Scientist: What is the target?

Colleague: It is Antigen 84 from Pseudoclavibacter, possibly just one domain of it. The site is largely loops, flanked by helical residues.

Scientist: The target's sequence is MRHRRFNVRSEDVRTKRFNALKFDGCYDVREVDQFLDQAAAALEGHENGEPDQAQIVTAHEVEAVKFTSRVYERGYSAQEVDVFLEELATALGSYESETGAEGVADA

We start from this 71-residue minibinder: SDQAIIRAFKGELAFYVAEMDYLLANGVAESEPEYQAVESKFLTVREAFKPFLTDYYYRRRQRKARGLPDQ

Backbone model:
Amino acid sequence: MRHRRFNVRSEDVRTKRFNALKFDGCYDVREVDQFLDQAAAALEGHENGEPDQAQIVTAHEVEAVKFTSRVYERGYSAQEVDVFLEELATALGSYESETGAEGVADA
Amino acid sequence: SDQAIIRAFKGELAFYVAEMDYLLANGVAESEPEYQAVESKFLTVREAFKPFLTDYYYRRRQRKARGLPDQ
């Protein structure tokens, strides 16, 4: 529930235009939801100091993810998802640098 | 260019949408062969556009991550 920007779906139902969809495609809702659930778990792993959980999704995997496009179909805005993916990759990357840097530093 | 290809796909899809709207407005139901023939063409183009868009959005994200322009 905490990182659920993908709930845009319920708010946008009123704007559904069955035959007048814009050409910018959408991402498949199920694929995005499933990936973001795993990424949220990875963030939680970092937050709680649980390294096995934290490694479920890396910043690199966020940068490399592909989602199926939807055209004239219900889906998440590709622009909105891409903006959130940038934020997500930044957050994961910050944790990964701290963990890697701290683990390598001379103690 | 990617934009020219996108524009071509969008234009063709919009044309078939307008045709389907016209048929409905003139009393041709979605179940009738005239409507289904246009719908079949629309679906064919839409399914061809999806893999192009999937690759385009991925390439766009990679270019943005490197500070490169779209194209």
């Amino acid at each position: 529930m905490r990182h659920r920007r993908f709930n845009v779906r319920s708010e946008d139902v009123r704007t559904k235009r069955f035959n007048a969809l814009k050409f910018d495609g959408c991402y498949d809702v199920r694929e995005v939801d499933q990936f973001l659930d795993q990424a949220a778990a990875a963030l939680e792993g970092h937050e709680n100091g649980e390294p096995d959980q934290a490694q479920i999704v890396t910043a690199h995997e966020v940068e490399a993810v592909k989602f199926t496009s939807r055209v004239y179909e219900r889906g998440y805005s590709a622009q909105e998802v891409d903006v959130f993916l940038e934020e997500l990759a930044t957050a994961l990357g910050s944790y990964e640098s701290e963990t890697g840097a701290e683990g390598v530093a001379d103690a | 260019s990617d934009q020219a290809i996108i524009r071509a796909f969008k234009g063709e899809l919009a044309f078939y949408v307008a045709e389907m709207d016209y048929l409905l407005a003139n009393g041709v139901a979605e179940s009738e062969p005239e409507y289904q023939a246009v719908e079949s063409k629309f679906l064919t183009v839409r399914e061809a556009f999806k893999p192009f868009l999937t690759d385009y959005y991925y390439r766009r994200r990679q270019r943005k991550a490197r500070g490169l322009p779209d194209q």

How do they meet?

Colleague: The binder's first helix touches target Asp24 and Tyr72, while its second runs along the loop from Val65 to Glu73 and reaches Tyr27 and the helix bearing Asp82. All structures and outcomes here are computed, not measured.

Scientist: What do the binder substitutions Ala4Glu, Asp55Glu and Lys64Arg do together?

Colleague: The variant ranks better and becomes the baseline. In the second helix, the longer Glu55 forms a salt bridge with target Lys66, which aspartate only grazed, while Arg64 loses the lysine's bridge to target Glu86. Position 4, in the first helix, has no lasting contact either way. The new bridge may help, but no substitution is tested alone.

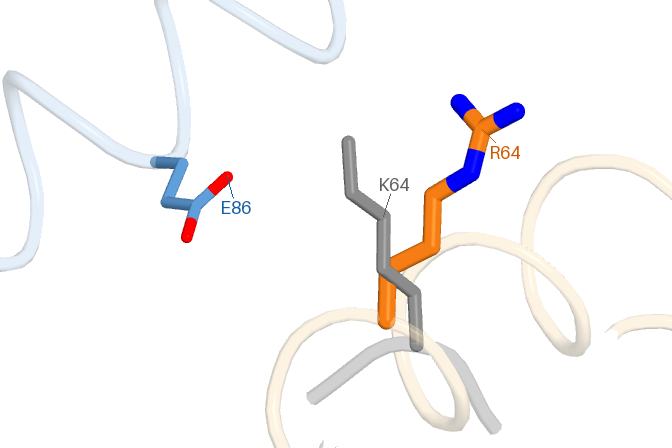
Lys64Arg near target Glu86, with the old side chain gray, the new one orange and target residues blue. Throughout, dashed lines are the polar contacts of just the one model drawn; a bond that most other predictions lack is treated as absent in the text.

Scientist: And Leu53Thr, Glu55Tyr and Arg61Ile, all in the second helix?

Colleague: They rank far worse, with no reliable placement on the target. Leu53 made only glancing contacts, but Glu55 paired with target Lys66, and Arg61 paired with target Asp82, lay against Leu85 and hydrogen-bonded to the Val65 backbone. Removing those charges is a plausible cause, though the blame cannot be divided.

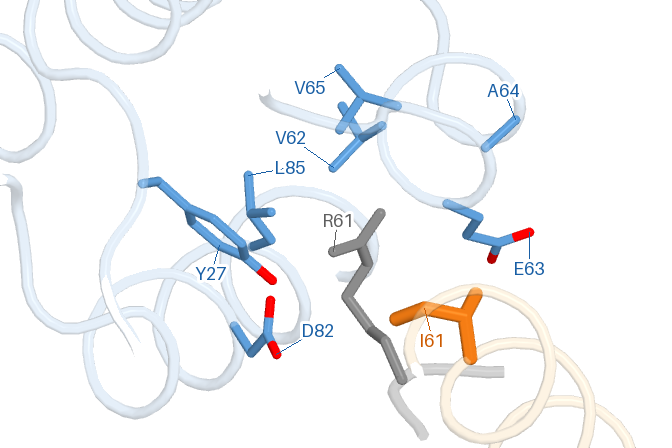
Arg61Ile with target residues including Val65, Asp82 and Leu85.

Scientist: What about Leu53Asn, Tyr58Gln and Gln62Tyr?

Colleague: That combination is predicted to impair binding. Asn53 gains a hydrogen bond to target Ser69. However, Gln58 keeps only target Lys66, where the ring also covered Ala64, and Tyr62 loses the hydrogen bond to the target's Glu63 backbone. The losses may outweigh the gain.

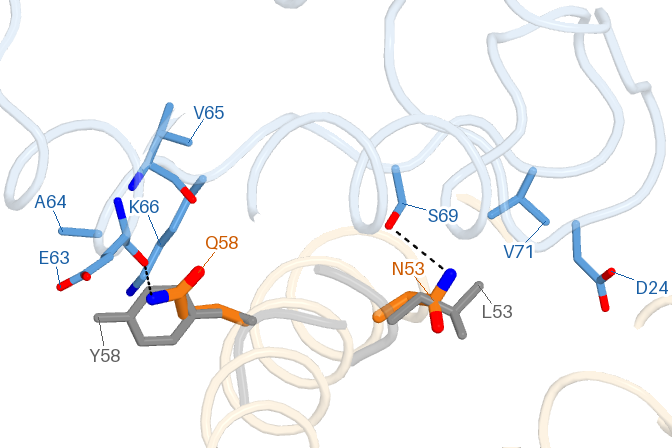
Tyr58Gln and Leu53Asn with target residues including Ala64, Lys66 and Ser69.

Scientist: Suppose the only change is Tyr58Phe.

Colleague: It is predicted to be harmless, with no clear gain, so tyrosine stays. Phenylalanine still lies against target Ala64 and Lys66 and adds Val65, while binder Thr54 gains a hydrogen bond to target Ser69. The hydroxyl seems dispensable.

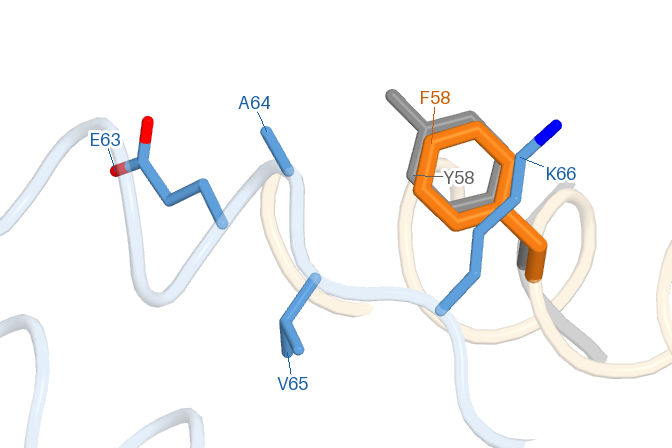
Tyr58Phe beside target Glu63, Ala64, Val65 and Lys66.

Scientist: How does Arg46Ser fare, earlier in that helix?

Colleague: It is expected to be a much weaker binder. Arginine rests against target Val71 and Glu73 and pairs with the latter's charge, whereas serine hardly reaches Val71. Both length and charge probably matter, and a new backbone hydrogen bond from binder Leu53 to target Ser69 does not compensate.

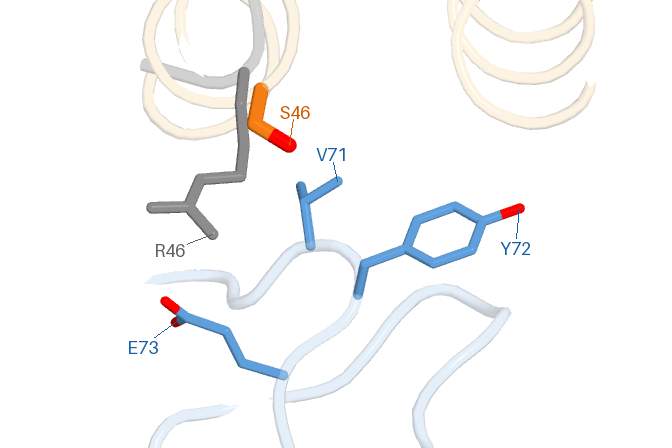
Arg46Ser beside target Val71, Tyr72 and Glu73.

Scientist: What happens in the first helix with Leu13Tyr?

Colleague: The variant ranks far worse, and its position on the target becomes uncertain. Leucine sits against target Tyr72, as do binder Val17 and Phe42. A large ring with a polar tip may not fit that hydrophobic cluster.

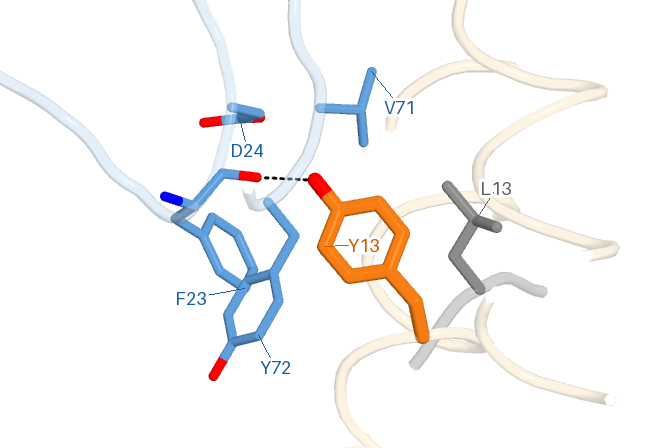
Leu13Tyr with target Phe23, Asp24, Val71 and Tyr72.

Scientist: And Phe49His, in the second helix?

Colleague: It is predicted to be very harmful. Phenylalanine covers target Val71, but histidine holds no stable contact. Binder Lys50 also leaves Val71, although Leu53 moves onto it and hydrogen bonds appear elsewhere. A smaller, more polar ring is presumably a poor partner for valine.

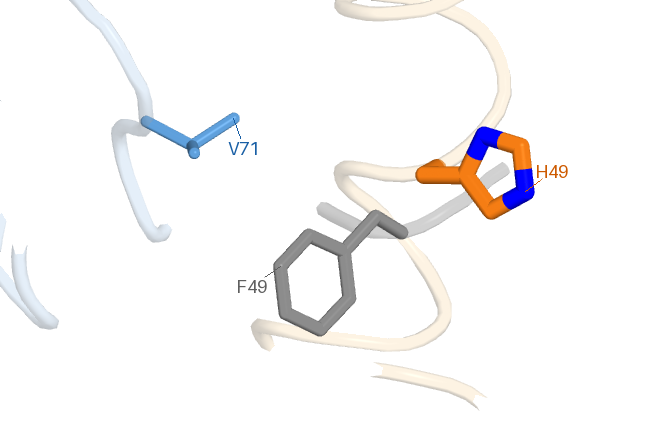
Phe49His beside target Val71.

Scientist: What does Leu13Ile do?

Colleague: It ranks worse. Isoleucine keeps target Tyr72 and even adds Val71, so the contacts do not explain the drop. Branching next to the backbone may suit this helix less well than leucine's shape.

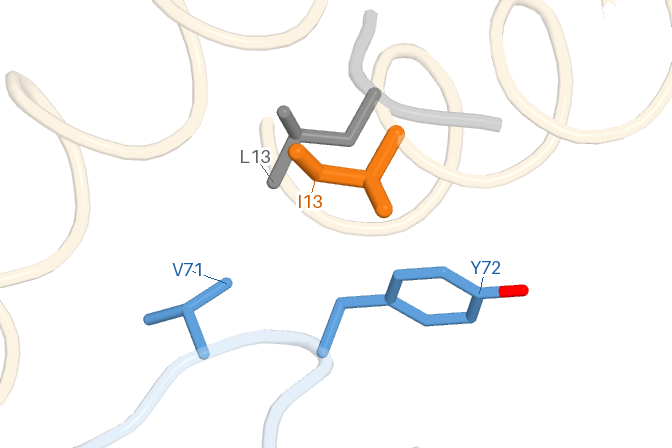
Leu13Ile beside target Val71 and Tyr72.

Scientist: How about Thr54Gln, midway along the second helix?

Colleague: Expect a weaker binder. Both residues touch target Lys66 and bond to Ser69 through their own backbone. Glutamine, though, trades threonine's hydrogen bond to the Ser69 backbone for one to target Phe67, which it also lies against. The short threonine seems better matched to this loop.

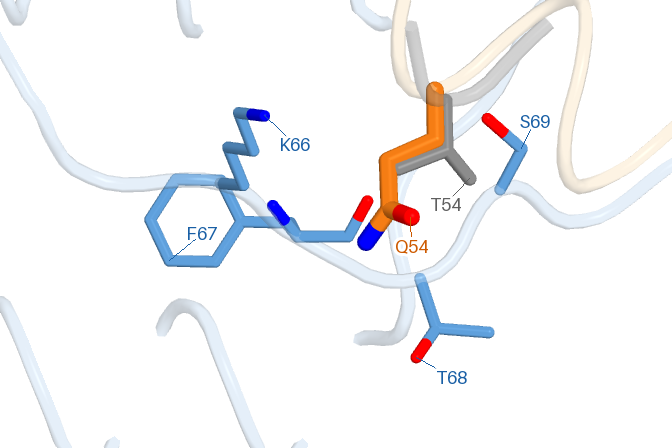
Thr54Gln with target Lys66, Phe67, Thr68 and Ser69.

Scientist: And Pro51Lys, a turn earlier?

Colleague: It is predicted to improve binding and joins the baseline. Neither residue makes a lasting target contact, so the effect looks indirect. Proline lacks the backbone hydrogen that a helix uses for bonding, and replacing it may steady this stretch.

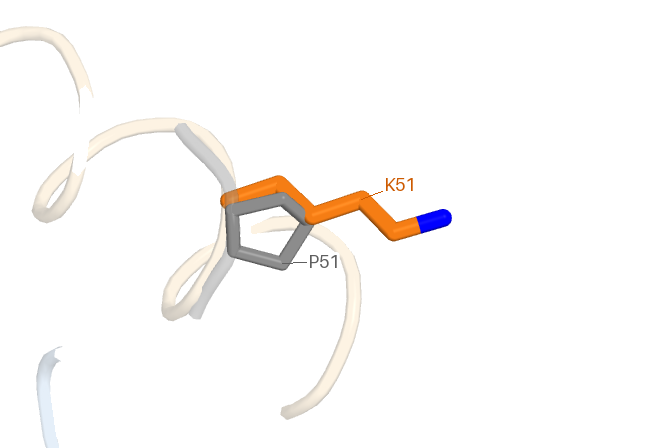
Pro51Lys, with no target residue close enough to be drawn.

Scientist: What about its neighbour, with Lys50Ile?

Colleague: This variant ranks better and is carried forward. Isoleucine keeps the contact with target Val71 while giving up lysine's salt bridge to Glu73. A compact hydrophobic side chain may cover valine better, and binder Arg46 still pairs with Glu73.

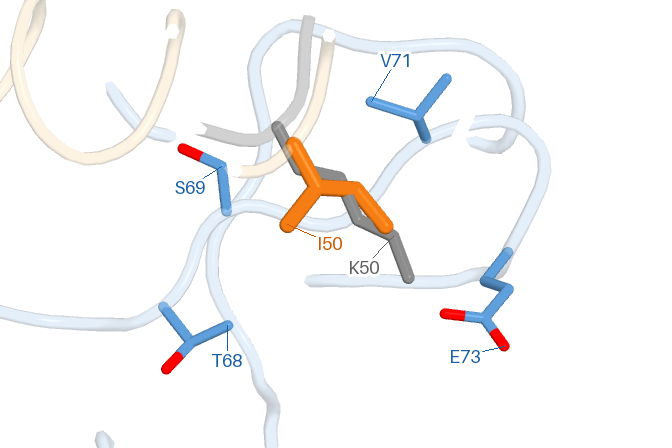
Lys50Ile with target Thr68, Ser69, Val71 and Glu73.

Scientist: Further along that helix, what does Tyr57Gln do?

Colleague: It is predicted to impair binding. Tyrosine spans target Gly25, Tyr27 and Ala78, while glutamine retains only Tyr27. Binder Arg61 and Arg64 gain polar contacts, but these apparently cannot replace the ring's broad surface.

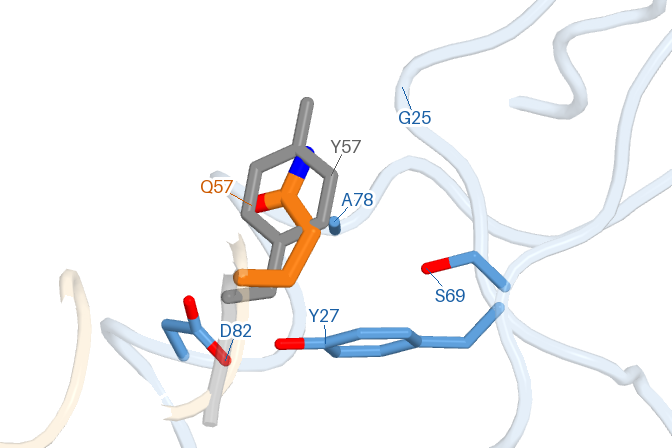
Tyr57Gln with target residues including Gly25, Tyr27 and Ala78.

Scientist: And Ile50Phe?

Colleague: The variant is expected to be a far weaker binder, and no dependable arrangement emerges. Both isoleucine and flexible lysine fit against target Val71, so the wide, rigid ring may be too bulky there. Hydrophobicity alone seems insufficient.

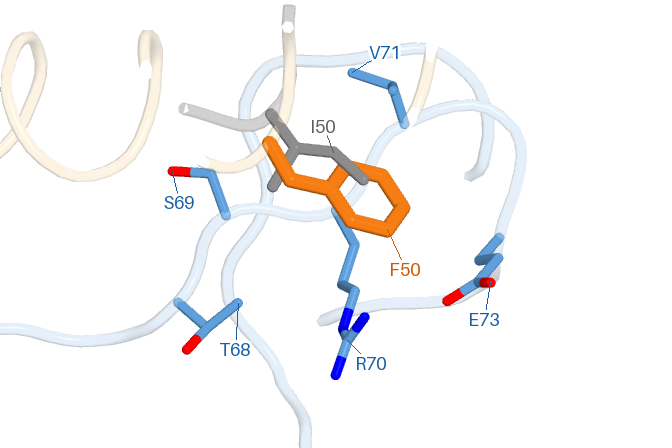
Ile50Phe with target residues including Arg70, Val71 and Glu73.

Scientist: What about Ala65Leu, toward the end of the second helix?

Colleague: It ranks about the same, so alanine stays. Either side chain touches target Glu63, and the extra bulk finds no new partner.

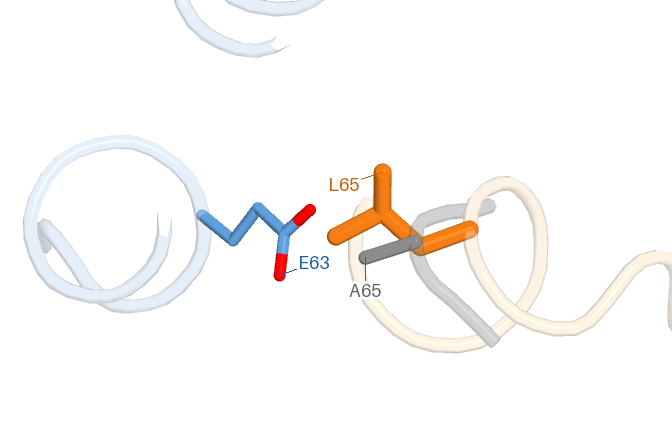
Ala65Leu beside target Glu63.

Scientist: How does Arg60Tyr compare with the baseline?

Colleague: It is predicted to be harmful. Arginine forms a salt bridge with target Asp82, whereas the neutral tyrosine makes no sustained contact. Binder Arg64 picks up target Glu86 and Arg46 bonds to the Tyr72 backbone, seemingly without covering the loss.

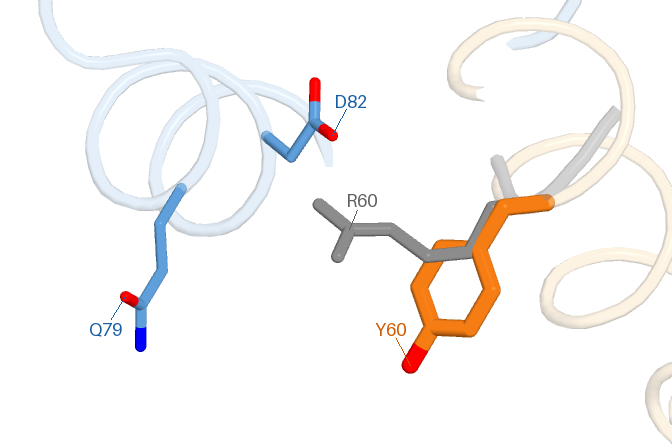
Arg60Tyr near target Gln79 and Asp82.

Scientist: What does Tyr57Gly do?

Colleague: It ranks far worse. All packing by this position disappears, and binder Tyr58 and Arg61 lose touch with target Val65 and Leu85, respectively. Glycine may also loosen the helix. The decline from tyrosine through glutamine to glycine suggests that this patch needs covering.

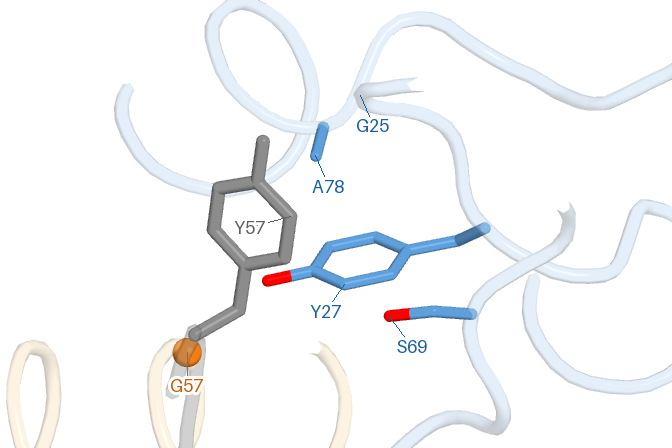
Tyr57Gly with target Gly25, Tyr27, Ser69 and Ala78.

Scientist: And reversing a charge, with Arg60Asp?

Colleague: That is predicted to impair binding. Aspartate loses the bridge to target Asp82, although binder Arg64 now pairs with that residue. Since neutral tyrosine also ranks worse, the missing arginine could account for both results without invoking repulsion.

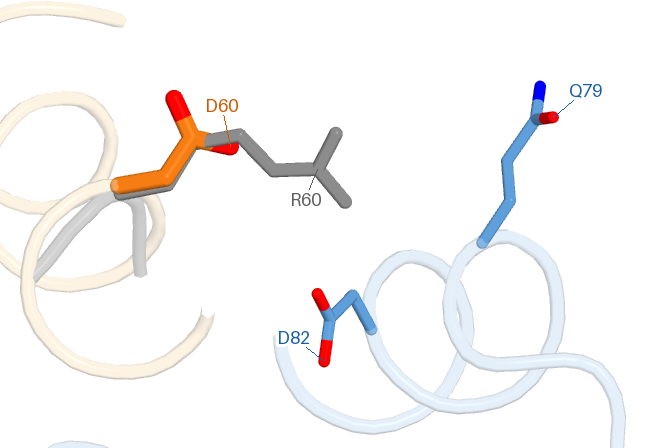
Arg60Asp near target Gln79 and Asp82.

Scientist: What about Leu53Ala on its own?

Colleague: It ranks worse. The backbone hydrogen bond to target Ser69 survives, so the contacts offer no clear explanation. Leucine may fill space near the loop or support the binder's own fold.

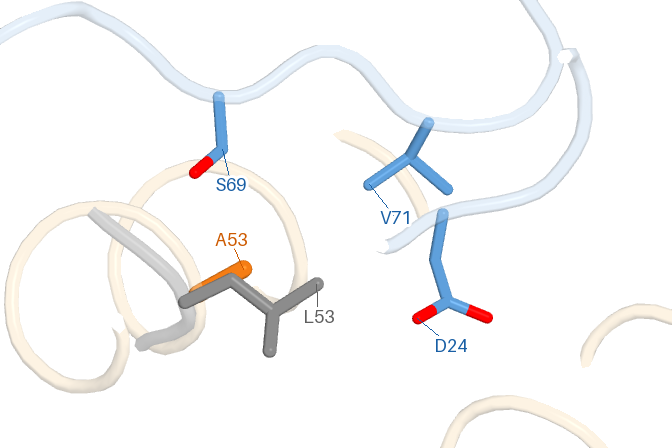
Leu53Ala with target Asp24, Ser69 and Val71.

Scientist: Which design is best overall?

Colleague: The one carrying Ala4Glu, Lys50Ile, Pro51Lys, Asp55Glu and Lys64Arg. It ranks far better than the start, and its interface is predicted with confidence. Its sequence is SDQEIIRAFKGELAFYVAEMDYLLANGVAESEPEYQAVESKFLTVREAFIKFLTEYYYRRRQRRARGLPDQ

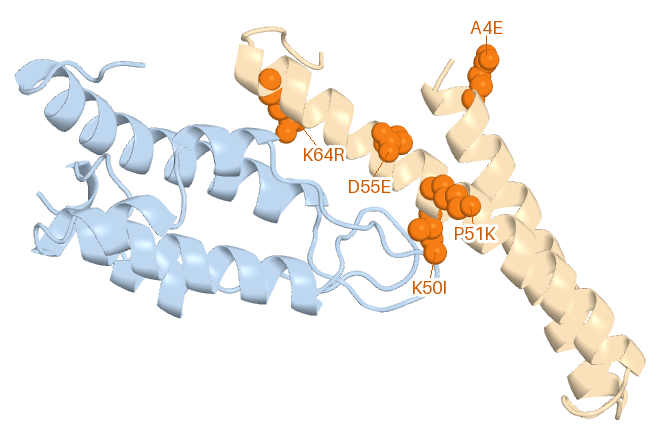
The final complex, with the target pale blue, the binder pale orange and side chains that differ from the start as orange spheres.

Scientist: So what does this target want from a binder?

Colleague: The predictions favor well-fitted hydrophobic side chains at target Val71 and Tyr72: leucine at binder position 13, phenylalanine at 49 and isoleucine at 50. They favor tyrosine at 57 over target Gly25, Tyr27 and Ala78, and either tyrosine or phenylalanine at 58. Along the target loop, binder Thr54 and Leu53 are worth keeping.

Arginines at binder positions 46 and 60 suit target Glu73 and Asp82. Binder Arg61, facing Asp82, and Glu55, facing Lys66, also look useful, though both were changed only in combinations.

The predictions argue against tyrosine at binder position 13, phenylalanine at 50, proline at 51, and smaller or more polar replacements for the rings at 49 and 57.